# Reading a minibinder interface with a DUF192 protein

The target is a DUF192 domain-containing protein from Flavobacteriaceae, possibly a single domain of it.

Target sequence: MKRILISGVLLAFLFASEGCKDKQESKVLTREVVFTKEGEVSLKKAANDSLLAQFNIEIADDAYQIETGLMYRTSMNDDQGMLFFLNEERIQSFYMKNTEIPLDIIFINSDKKVVNIHKNAKPFDQTSLFSEGPAIYVLEVNAGLTDLWELQPGDKVDWNH

Starting minibinder sequence: MTELERARLQALELIIKIAESILTGEDEDEKPPPRIPGGRKDNIKLLAKVLKYIEKKIKEENQ

Structure prediction before any mutation:
């Protein structure tokens, strides 16, 4: 009975608004999206391939996931990140709109090399953060980690999923 | 397509987007919140960045 009422479609009342009610309840709830491992990333020094870090990632590879990213999440572990697969290699722009987690934002080119890093991106800051050259991937991790790892432009990024 | 040709196309796309926003009065800042900036002011800033990148690449090719 409760499941049938929640779905609304069984009621056969032909209400056009049943989808809106379900969406509104989901959006109003404080339910937090749980991190789901979808792959692993490895960061290596350009000069000697020494491993700087290896950690779990979620992947954003469709329009909705890319537009949402880590918005509304309250925390992320230091061994977690999000890897964005963008549509074209070009000058990219990201910002911290509706984003509560302080982040390091890493722009990556098609050679899987770091282009530049925006360190300590401030929560909720709507200032555009640009890639300094064409990029097609973005990696986001907790703020401060790229300094800890000594990650620099030109360093290598690799992943599997 | 070369990296410079791609950057020129990006600039043209932004110019068109900005012009359309002005002519229609629609500004993407009023749409659902994206992680990628898409409002008129954001696109003007991005255009400036792309144009500076094009200028840098042209100067490097003339070296």
């Amino acid at each position: 009975m409760k499941r049938i009422l929640i779905s609304g479609v069984l009621l056969a009342f032909l209400f056009a608004s049943e989808g809106c009610k379900d969406k509104q309840e989901s959006k109003v709830l404080t339910r937090e999206v749980v991190f789901t491992k979808e792959g692993e990333v490895s960061l290596k020094k350009a000069a000697n391939d020494s491993l700087l870090a290896q950690f779990n990632i979620e992947i954003a590879d469709d329009a909705y996931q890319i537009e949402t990213g880590l918005m509304y999440r309250t925390s992320m572990n230091d061994d977690q990140g999000m890897l964005f697969f963008l549509n074209e290699e070009r000058i990219q722009s990201f910002y911290m709109k509706n984003t509560e987690i302080p982040l390091d934002i890493i722009f990556i080119n098609s050679d899987k090399k770091v282009v530049n890093i925006h360190k300590n991106a401030k929560p909720f800051d709507q200032t555009s953060l640009f890639s300094e050259g064409p990029a097609i991937y973005v990696l986001e991790v907790n703020a401060g980690l790229t300094d800890l790892w000594e990650l620099q432009p030109g360093d290598k990024v690799d992943w599997n999923h | 397509m070369t990296e410079l040709e791609r950057a020129r196309l990006q600039a043209l796309e932004l110019i068109i987007k900005i012009a359309e926003s002005i002519l229609t009065g629609e500004d993407e800042d009023e749409k659902p919140p994206p992680r990628i900036p898409g409002g008129r002011k954001d696109n003007i800033k991005l255009l400036a960045k792309v144009l500076k990148y094009i200028e840098k690449k042209i100067k490097e090719e003339n070296q």

The site consists mostly of target loops, and three parts of the starting binder meet it. On helix 1, E3 rests against target P134, while Q10 and E13 engage target R90. The binder's loop, from P33 to P37, runs past target E67, M71, F94, Y95 and K97, with R35 forming a salt bridge to target E140. On helix 2, L46, V50 and Y53 gather around target I91, and K49 reaches target F130 and E132.

All structures and outcomes here come from computation, and none has been measured. Each variant is made from the best design so far, called the parent, and compared with it. Target residues are always marked as such; all others belong to the binder.

## 1. E13D

Should I expect E13D to leave binding to the target intact, or change it?

Prediction: Change it, much for the worse. On helix 1, E13 forms a salt bridge with target R90 while lying near the like charge of target E88. Aspartate keeps the charge but is one carbon shorter, which may upset that balance in this parent. The variant has no reliable pose with which to check the idea.

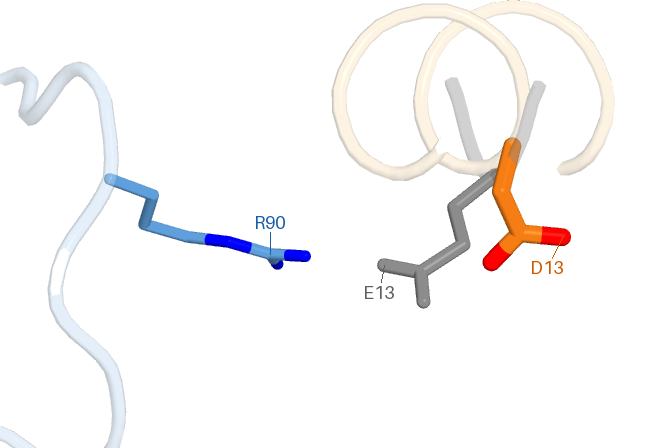
E13D overlaid on the parent's pose beside target R90, with the old side chain gray, the new one orange and the target blue. Dashes in these pictures mark polar contacts in a single prediction; the text goes by what most predictions agree on, which may be fewer bonds.

## 2. P33I

What is the verdict on P33I: tighter, looser, or the same binding?

Prediction: Much looser. In the parent's loop, P33 lies against target K97. Isoleucine is also nonpolar but lacks the ring that restrains the backbone, so the loop may lose a useful shape. The variant cannot be placed with confidence.

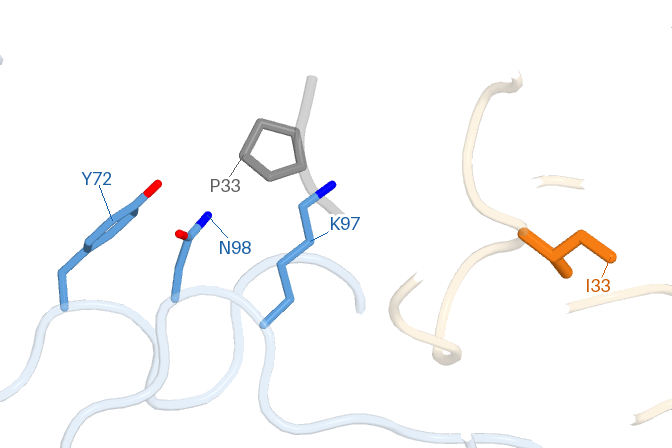
P33I overlaid on the parent's pose, with target Y72, K97 and N98.

## 3. E3V + Q10Y + E13Y

E3V + Q10Y + E13Y: keep or toss?

Prediction: Toss; binding worsens greatly. Y10 still leans on target R90 but loses glutamine's hydrogen bond to the backbone of target I91. Y13 gives up the salt bridge, and V3 only grazes target P134. Helix 1 loses contact at three places at once, so no single substitution can be blamed.

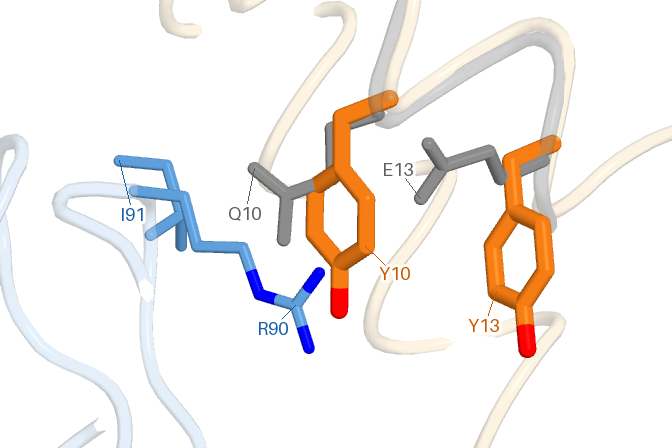
Q10Y and E13Y, with target R90 and I91.

## 4. Q10Y + P34W + V50K

True or false: does Q10Y + P34W + V50K make a weaker binder?

Prediction: True, it becomes far weaker. In the parent, Q10 hydrogen-bonds to target I91, P34 contacts target E67 and Y95, and V50 sits against target I91. Two bulky rings and a charge beside a hydrophobic side chain could each be disruptive, but no dependable pose emerges to separate them.

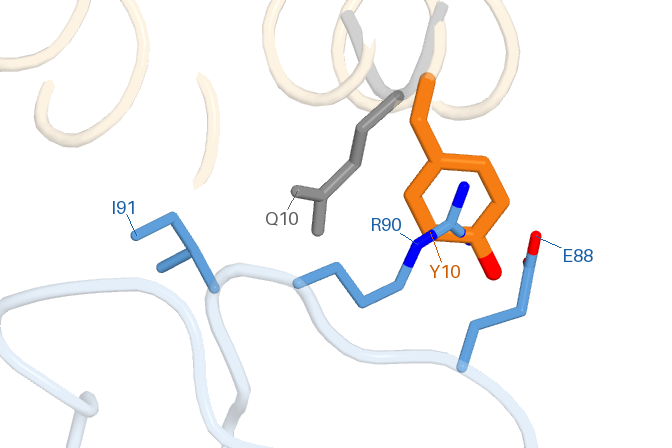
Q10Y overlaid on the parent's pose, with target E88, R90 and I91.

## 5. R6L

Should I expect R6L to preserve binding, or change it?

Prediction: Change it, for the better. R6 on helix 1 only brushes target E88 and E89, whereas L6 settles against target E89. Q10 also gains packing with target I91, and Y53 with target E132. A compact nonpolar side chain may seat the helix better than a flexible arginine that forms no salt bridge. This variant becomes the parent.

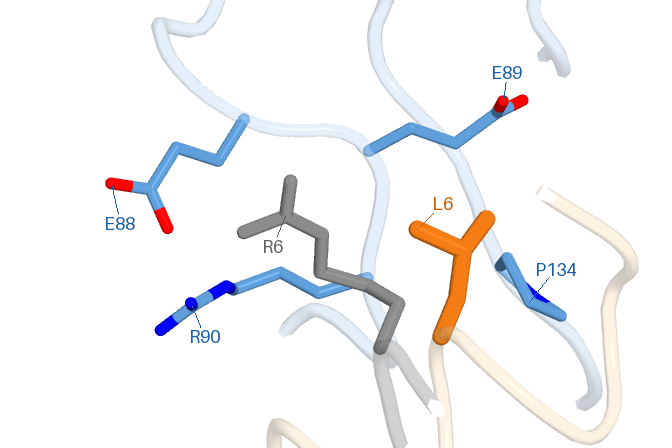
R6L, with target E88, E89, R90 and P134.

## 6. P34S

What is the verdict on P34S: tighter, looser, or the same?

Prediction: Much looser. P34 rests on target E67, and its backbone hydrogen-bonds to target Y95. Serine allows more backbone motion, which this parent's loop may tolerate poorly. With no trustworthy pose for the variant, the cause stays uncertain.

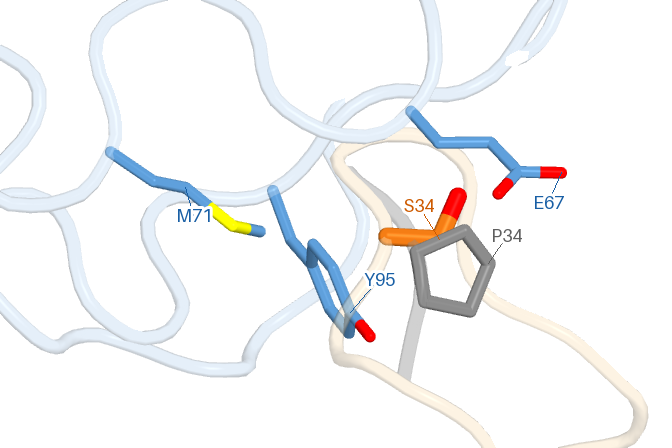
P34S, with target E67, M71 and Y95.

## 7. Q10N + P33G + K45Y

Q10N + P33G + K45Y: keep or toss?

Prediction: Toss; binding worsens sharply. N10 retains glutamine's contacts with target R90 and I91. G33 loses the contact with target K97, Y45 on helix 2 loses a faint one with target F130, and the binder adopts a different pose. A more flexible loop is a plausible cause, in line with P33I, though glycine is not tested alone.

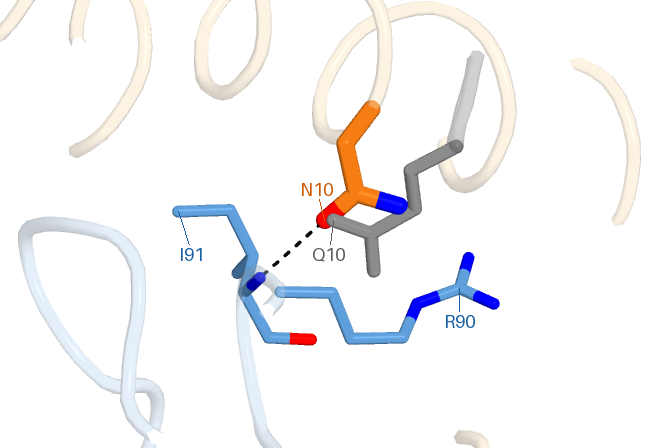
Q10N, with target R90 and I91.

## 8. L6A + E13R + L46W

True or false: does L6A + E13R + L46W weaken binding?

Prediction: True, it becomes weaker. R13 trades the salt bridge to target R90 for one to target E88. On helix 2, W46 keeps leucine's partners and adds target Q92, S93 and a hydrogen bond to the backbone of target I91. However, A6 no longer reaches target E89, and Y53 leaves target E132. Added contacts at one position do not guarantee a better design.

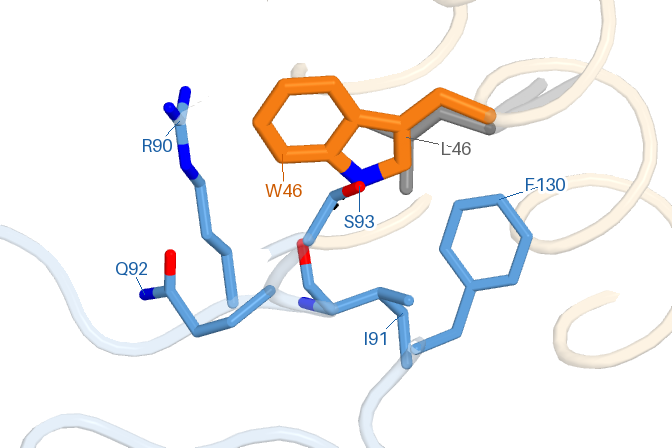
L46W, with target R90, I91, Q92, S93 and F130.

## 9. L6F + P34S + G38R

Should I expect L6F + P34S + G38R to leave binding intact, or change it?

Prediction: Change it, for the better. Where G38 has no lasting contact, R38 forms a salt bridge from the loop to target E67. S34 stays against target E67 but loses the backbone hydrogen bond to target Y95. P33 gains target M71, and R35 gains a hydrogen bond to target T99.

Helix 1 gives ground: F6 has no stable partner, E3 leaves target P134, and Q10 loses target R90 and its hydrogen bond to target I91. The new salt bridge may offset these losses and the serine that fares badly alone. All three substitutions pass into the new parent.

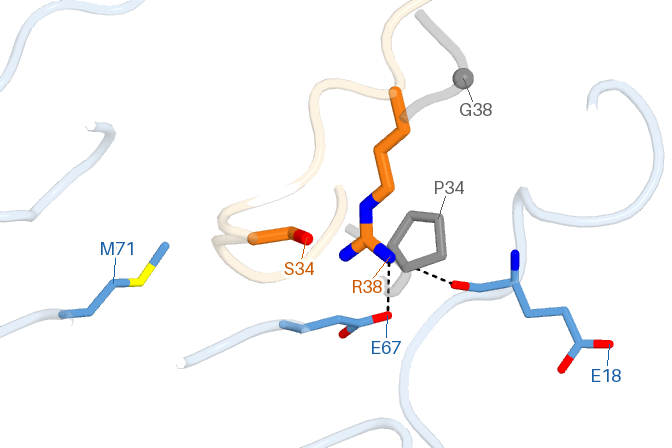
P34S and G38R, with the old binder overlaid on the new pose beside target E18, E67 and M71.

## 10. K31F + S34Y + P37A

What is the verdict on K31F + S34Y + P37A: tighter, looser, or the same?

Prediction: Much looser. P37 lies across target S93, F94 and Y95; A37 packs only against the last, though its backbone now bonds to that of target S93. Position 31 stays unengaged, and P33 loses target M71. Y34 restores the backbone bond to target Y95, and E3 and Q10 recover earlier contacts. Losing proline's packing and rigidity may outweigh those gains, but the three loop substitutions cannot be separated.

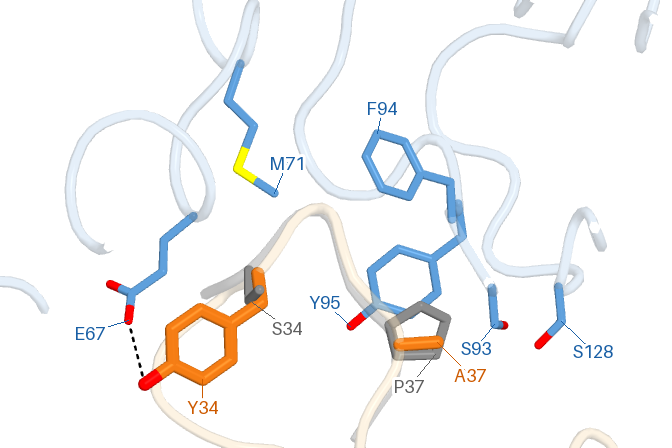
P37A and S34Y, with target E67, M71, S93, F94, Y95 and S128.

## 11. Q10N

Q10N: keep or toss, as far as binding goes?

Prediction: Either; binding is about the same. In this parent, Q10 touches target L10, near the target's N-terminus, and the shorter N10 has no persistent partner. That contact appears to contribute little. The parent retains Q10.

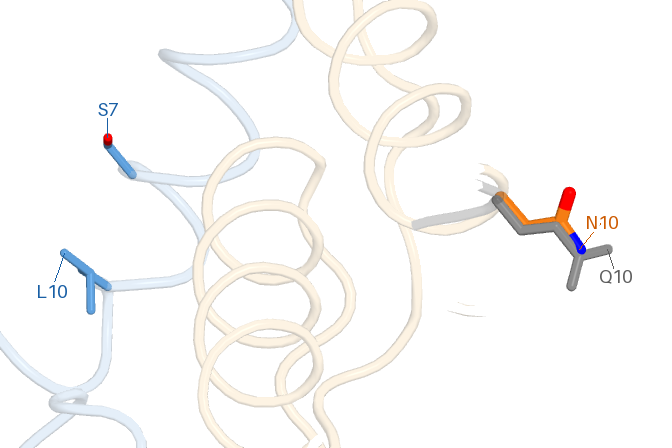
Q10N, with target S7 and L10.

## 12. E3D + I22E + K31N

True or false: does E3D + I22E + K31N make a weaker binder?

Prediction: True, far weaker. D3 keeps glutamate's packing against target R3 and adds a salt bridge to it, while N31 gains a backbone hydrogen bond to target K97. P33, however, loses target M71 and K97. Position 22 has no stable target contact before or after, so any harm from a charge there is probably indirect, perhaps through the packing of helix 1 within the binder.

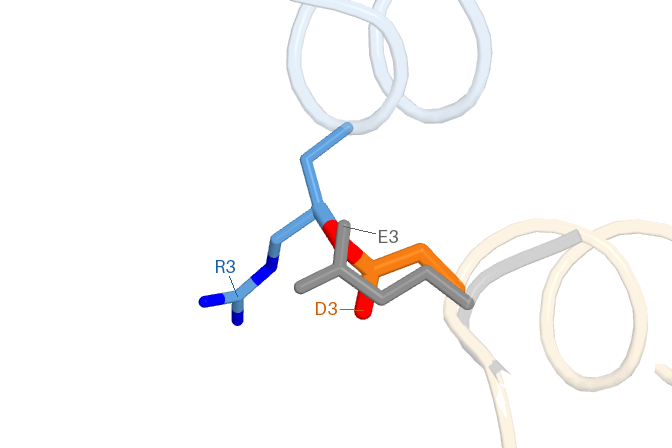
E3D, with target R3.

## 13. A11R + R35Y + I36L

Should I expect A11R + R35Y + I36L to preserve binding, or change it?

Prediction: Change it, much for the worse. In the parent, A11 on helix 1 touches target L10, and I36 touches target F94. R35 pairs its backbone with target E67 and Y95, lies against target M71, hydrogen-bonds to target T99 and forms a salt bridge with target E140. Tyrosine cannot supply that charge, making R35Y a likely but unproven cause. The variant has no reliable pose.

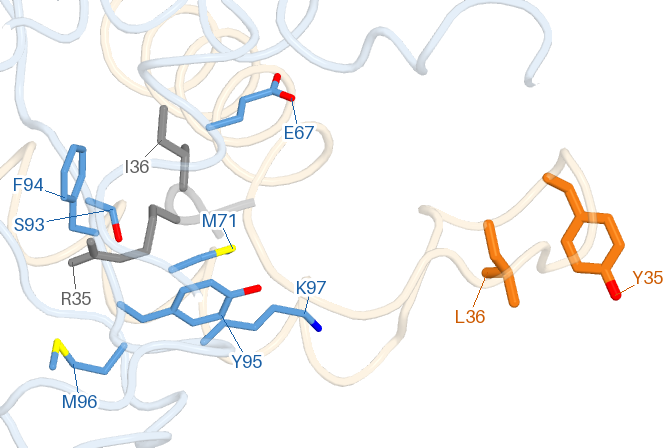
R35Y and I36L overlaid on the parent's pose, with target E67, M71, S93, F94, Y95, M96 and K97.

## 14. R38H

What is the verdict on R38H: tighter, looser, or the same?

Prediction: Much looser. Histidine is shorter than arginine and mostly uncharged at neutral pH, and the salt bridge to target E67 disappears. P33 also loses target K97, and K49 loses its packing and salt bridge with target E132. This single substitution supports the inference that R38 helps hold the wider interface in place.

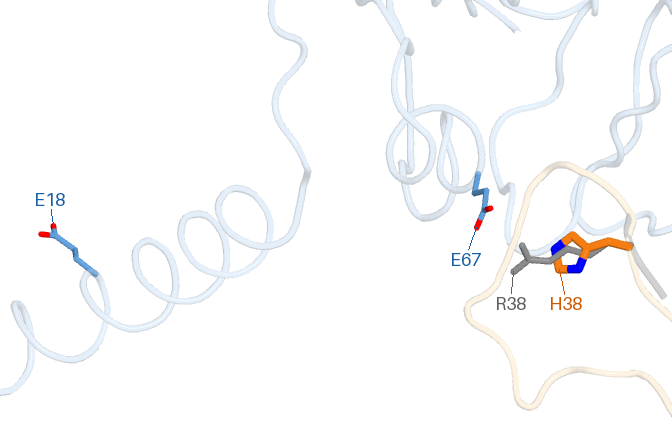
R38H, with target E18 and E67.

## 15. P32S

P32S: keep or toss?

Prediction: Toss; binding worsens greatly. P32 only skims target K23, so direct contact does not explain the result, and the variant cannot be positioned confidently. This proline may instead shape the loop leading into P33 and R35.

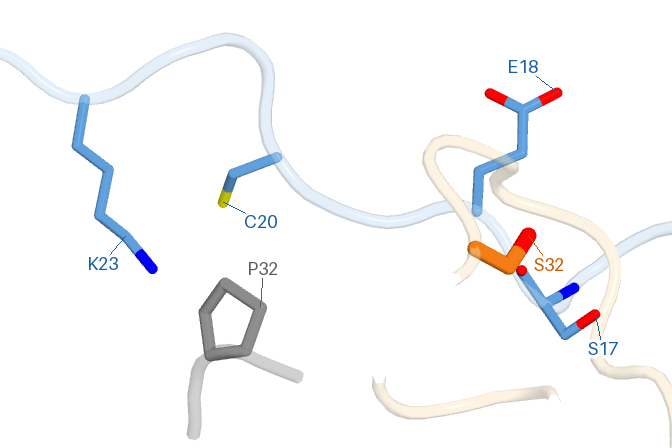
P32S overlaid on the parent's pose, with target S17, E18, C20 and K23.

## 16. E3D + F6I + E13D

True or false: does E3D + F6I + E13D weaken binding?

Prediction: False, it becomes stronger. The pose shifts, and helix 1 re-engages the site. Unlike the unpartnered F6, I6 nestles against target E89, R90 and P134, with a backbone hydrogen bond to target R90. Position 3 moves from target R3 to target P134, and D13 forms a salt bridge with target R90 that the parent's E13 lacks. Q10 again packs against target R90 and I91 and bonds to the latter's backbone.

E13D fares badly alone in the starting design, so its effect seems to depend on the surrounding sequence. The gain belongs to the set, which is carried into the new parent.

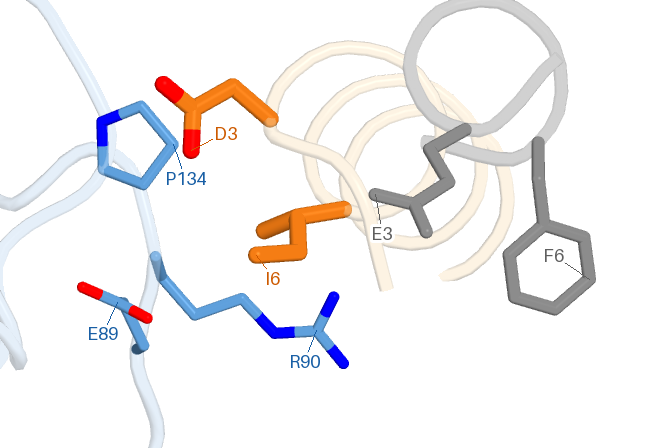
F6I and E3D, with the old binder overlaid on the new pose beside target E89, R90 and P134.

## 17. L46I + V50M + N62K

Should I expect L46I + V50M + N62K to leave binding intact, or change it?

Prediction: Change it, for the worse. On helix 2, I46 keeps target F130 but exchanges target I91 for target S93. The longer M50 reaches target R90 as well as target I91, and position 62 remains unengaged. The pose shifts, with D3 and I6 losing target P134 and I6 also losing target E89. Reshaping one helix's contact surface may unseat the other.

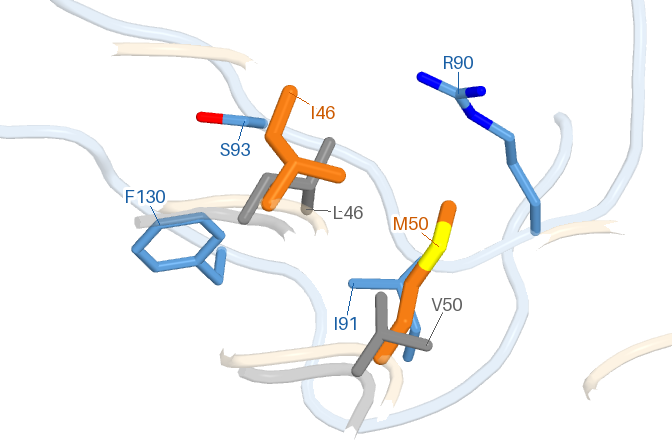
L46I and V50M, with target R90, I91, S93 and F130.

## 18. Y53M

What is the verdict on Y53M: tighter, looser, or the same?

Prediction: About the same. On helix 2, M53 retains tyrosine's contacts with target I91 and E132 but not target G133 and P134, while I6 loses target E89. A flexible nonpolar side chain seems able to supply the packing that matters here. The parent keeps Y53.

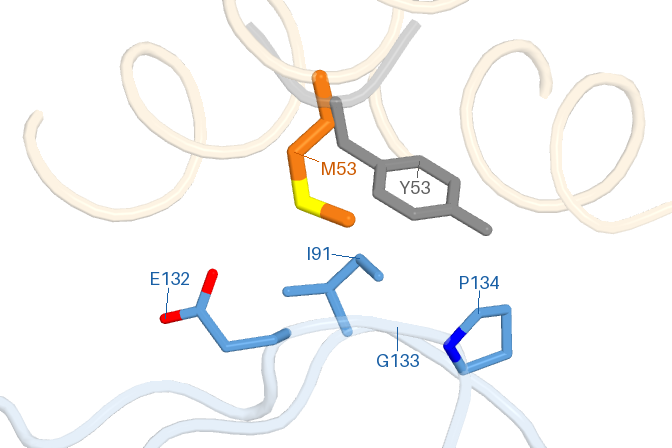
Y53M, with target I91, E132, G133 and P134.

## The resulting design

Variant 16 is the best overall. It ranks far above the start, and its interface is predicted with confidence. Relative to the start it carries E3D + R6I + E13D + P34S + G38R.

Final sequence: MTDLEIARLQALDLIIKIAESILTGEDEDEKPPSRIPRGRKDNIKLLAKVLKYIEKKIKEENQ

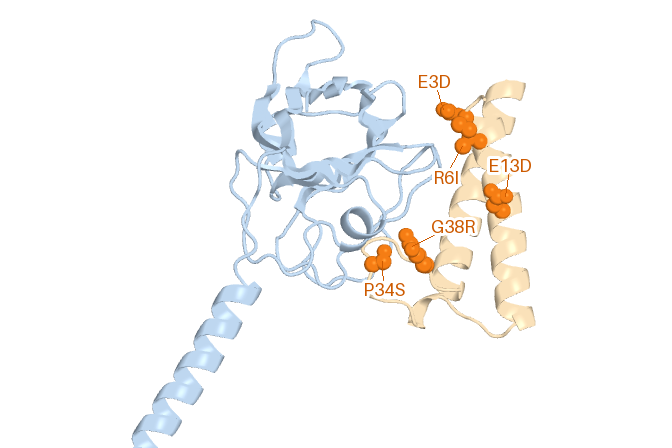
The final complex, with the target pale blue, the binder pale orange and side chains that differ from the start as orange spheres.

## What this target wants from a binder

In the loop, the predictions favor two arginines: R35 reaching target E140 amid a network of hydrogen bonds, and R38 pairing with target E67. The evidence is most direct for R38. I36 and P37 provide nonpolar cover for target F94, and proline is favored at positions 32 and 33, probably for its shape.

On helix 1, they favor a medium-sized aliphatic side chain at position 6, near target E89. In the final pose it is accompanied by D3 against target P134, Q10 bonded to the backbone of target I91, and an acidic residue at 13 facing target R90. On helix 2, they favor retaining the hydrophobic L46 and V50 around target I91, with K49 paired to target E132. Position 53 accepts tyrosine or methionine.

The predictions discourage replacing the loop's arginines or its remaining prolines, placing tyrosine at 10, and reshaping positions 46 and 50, although several of these warnings rest on combined substitutions. P34S and E13D are favored only in combination, so a substitution is best judged in the parent that will carry it.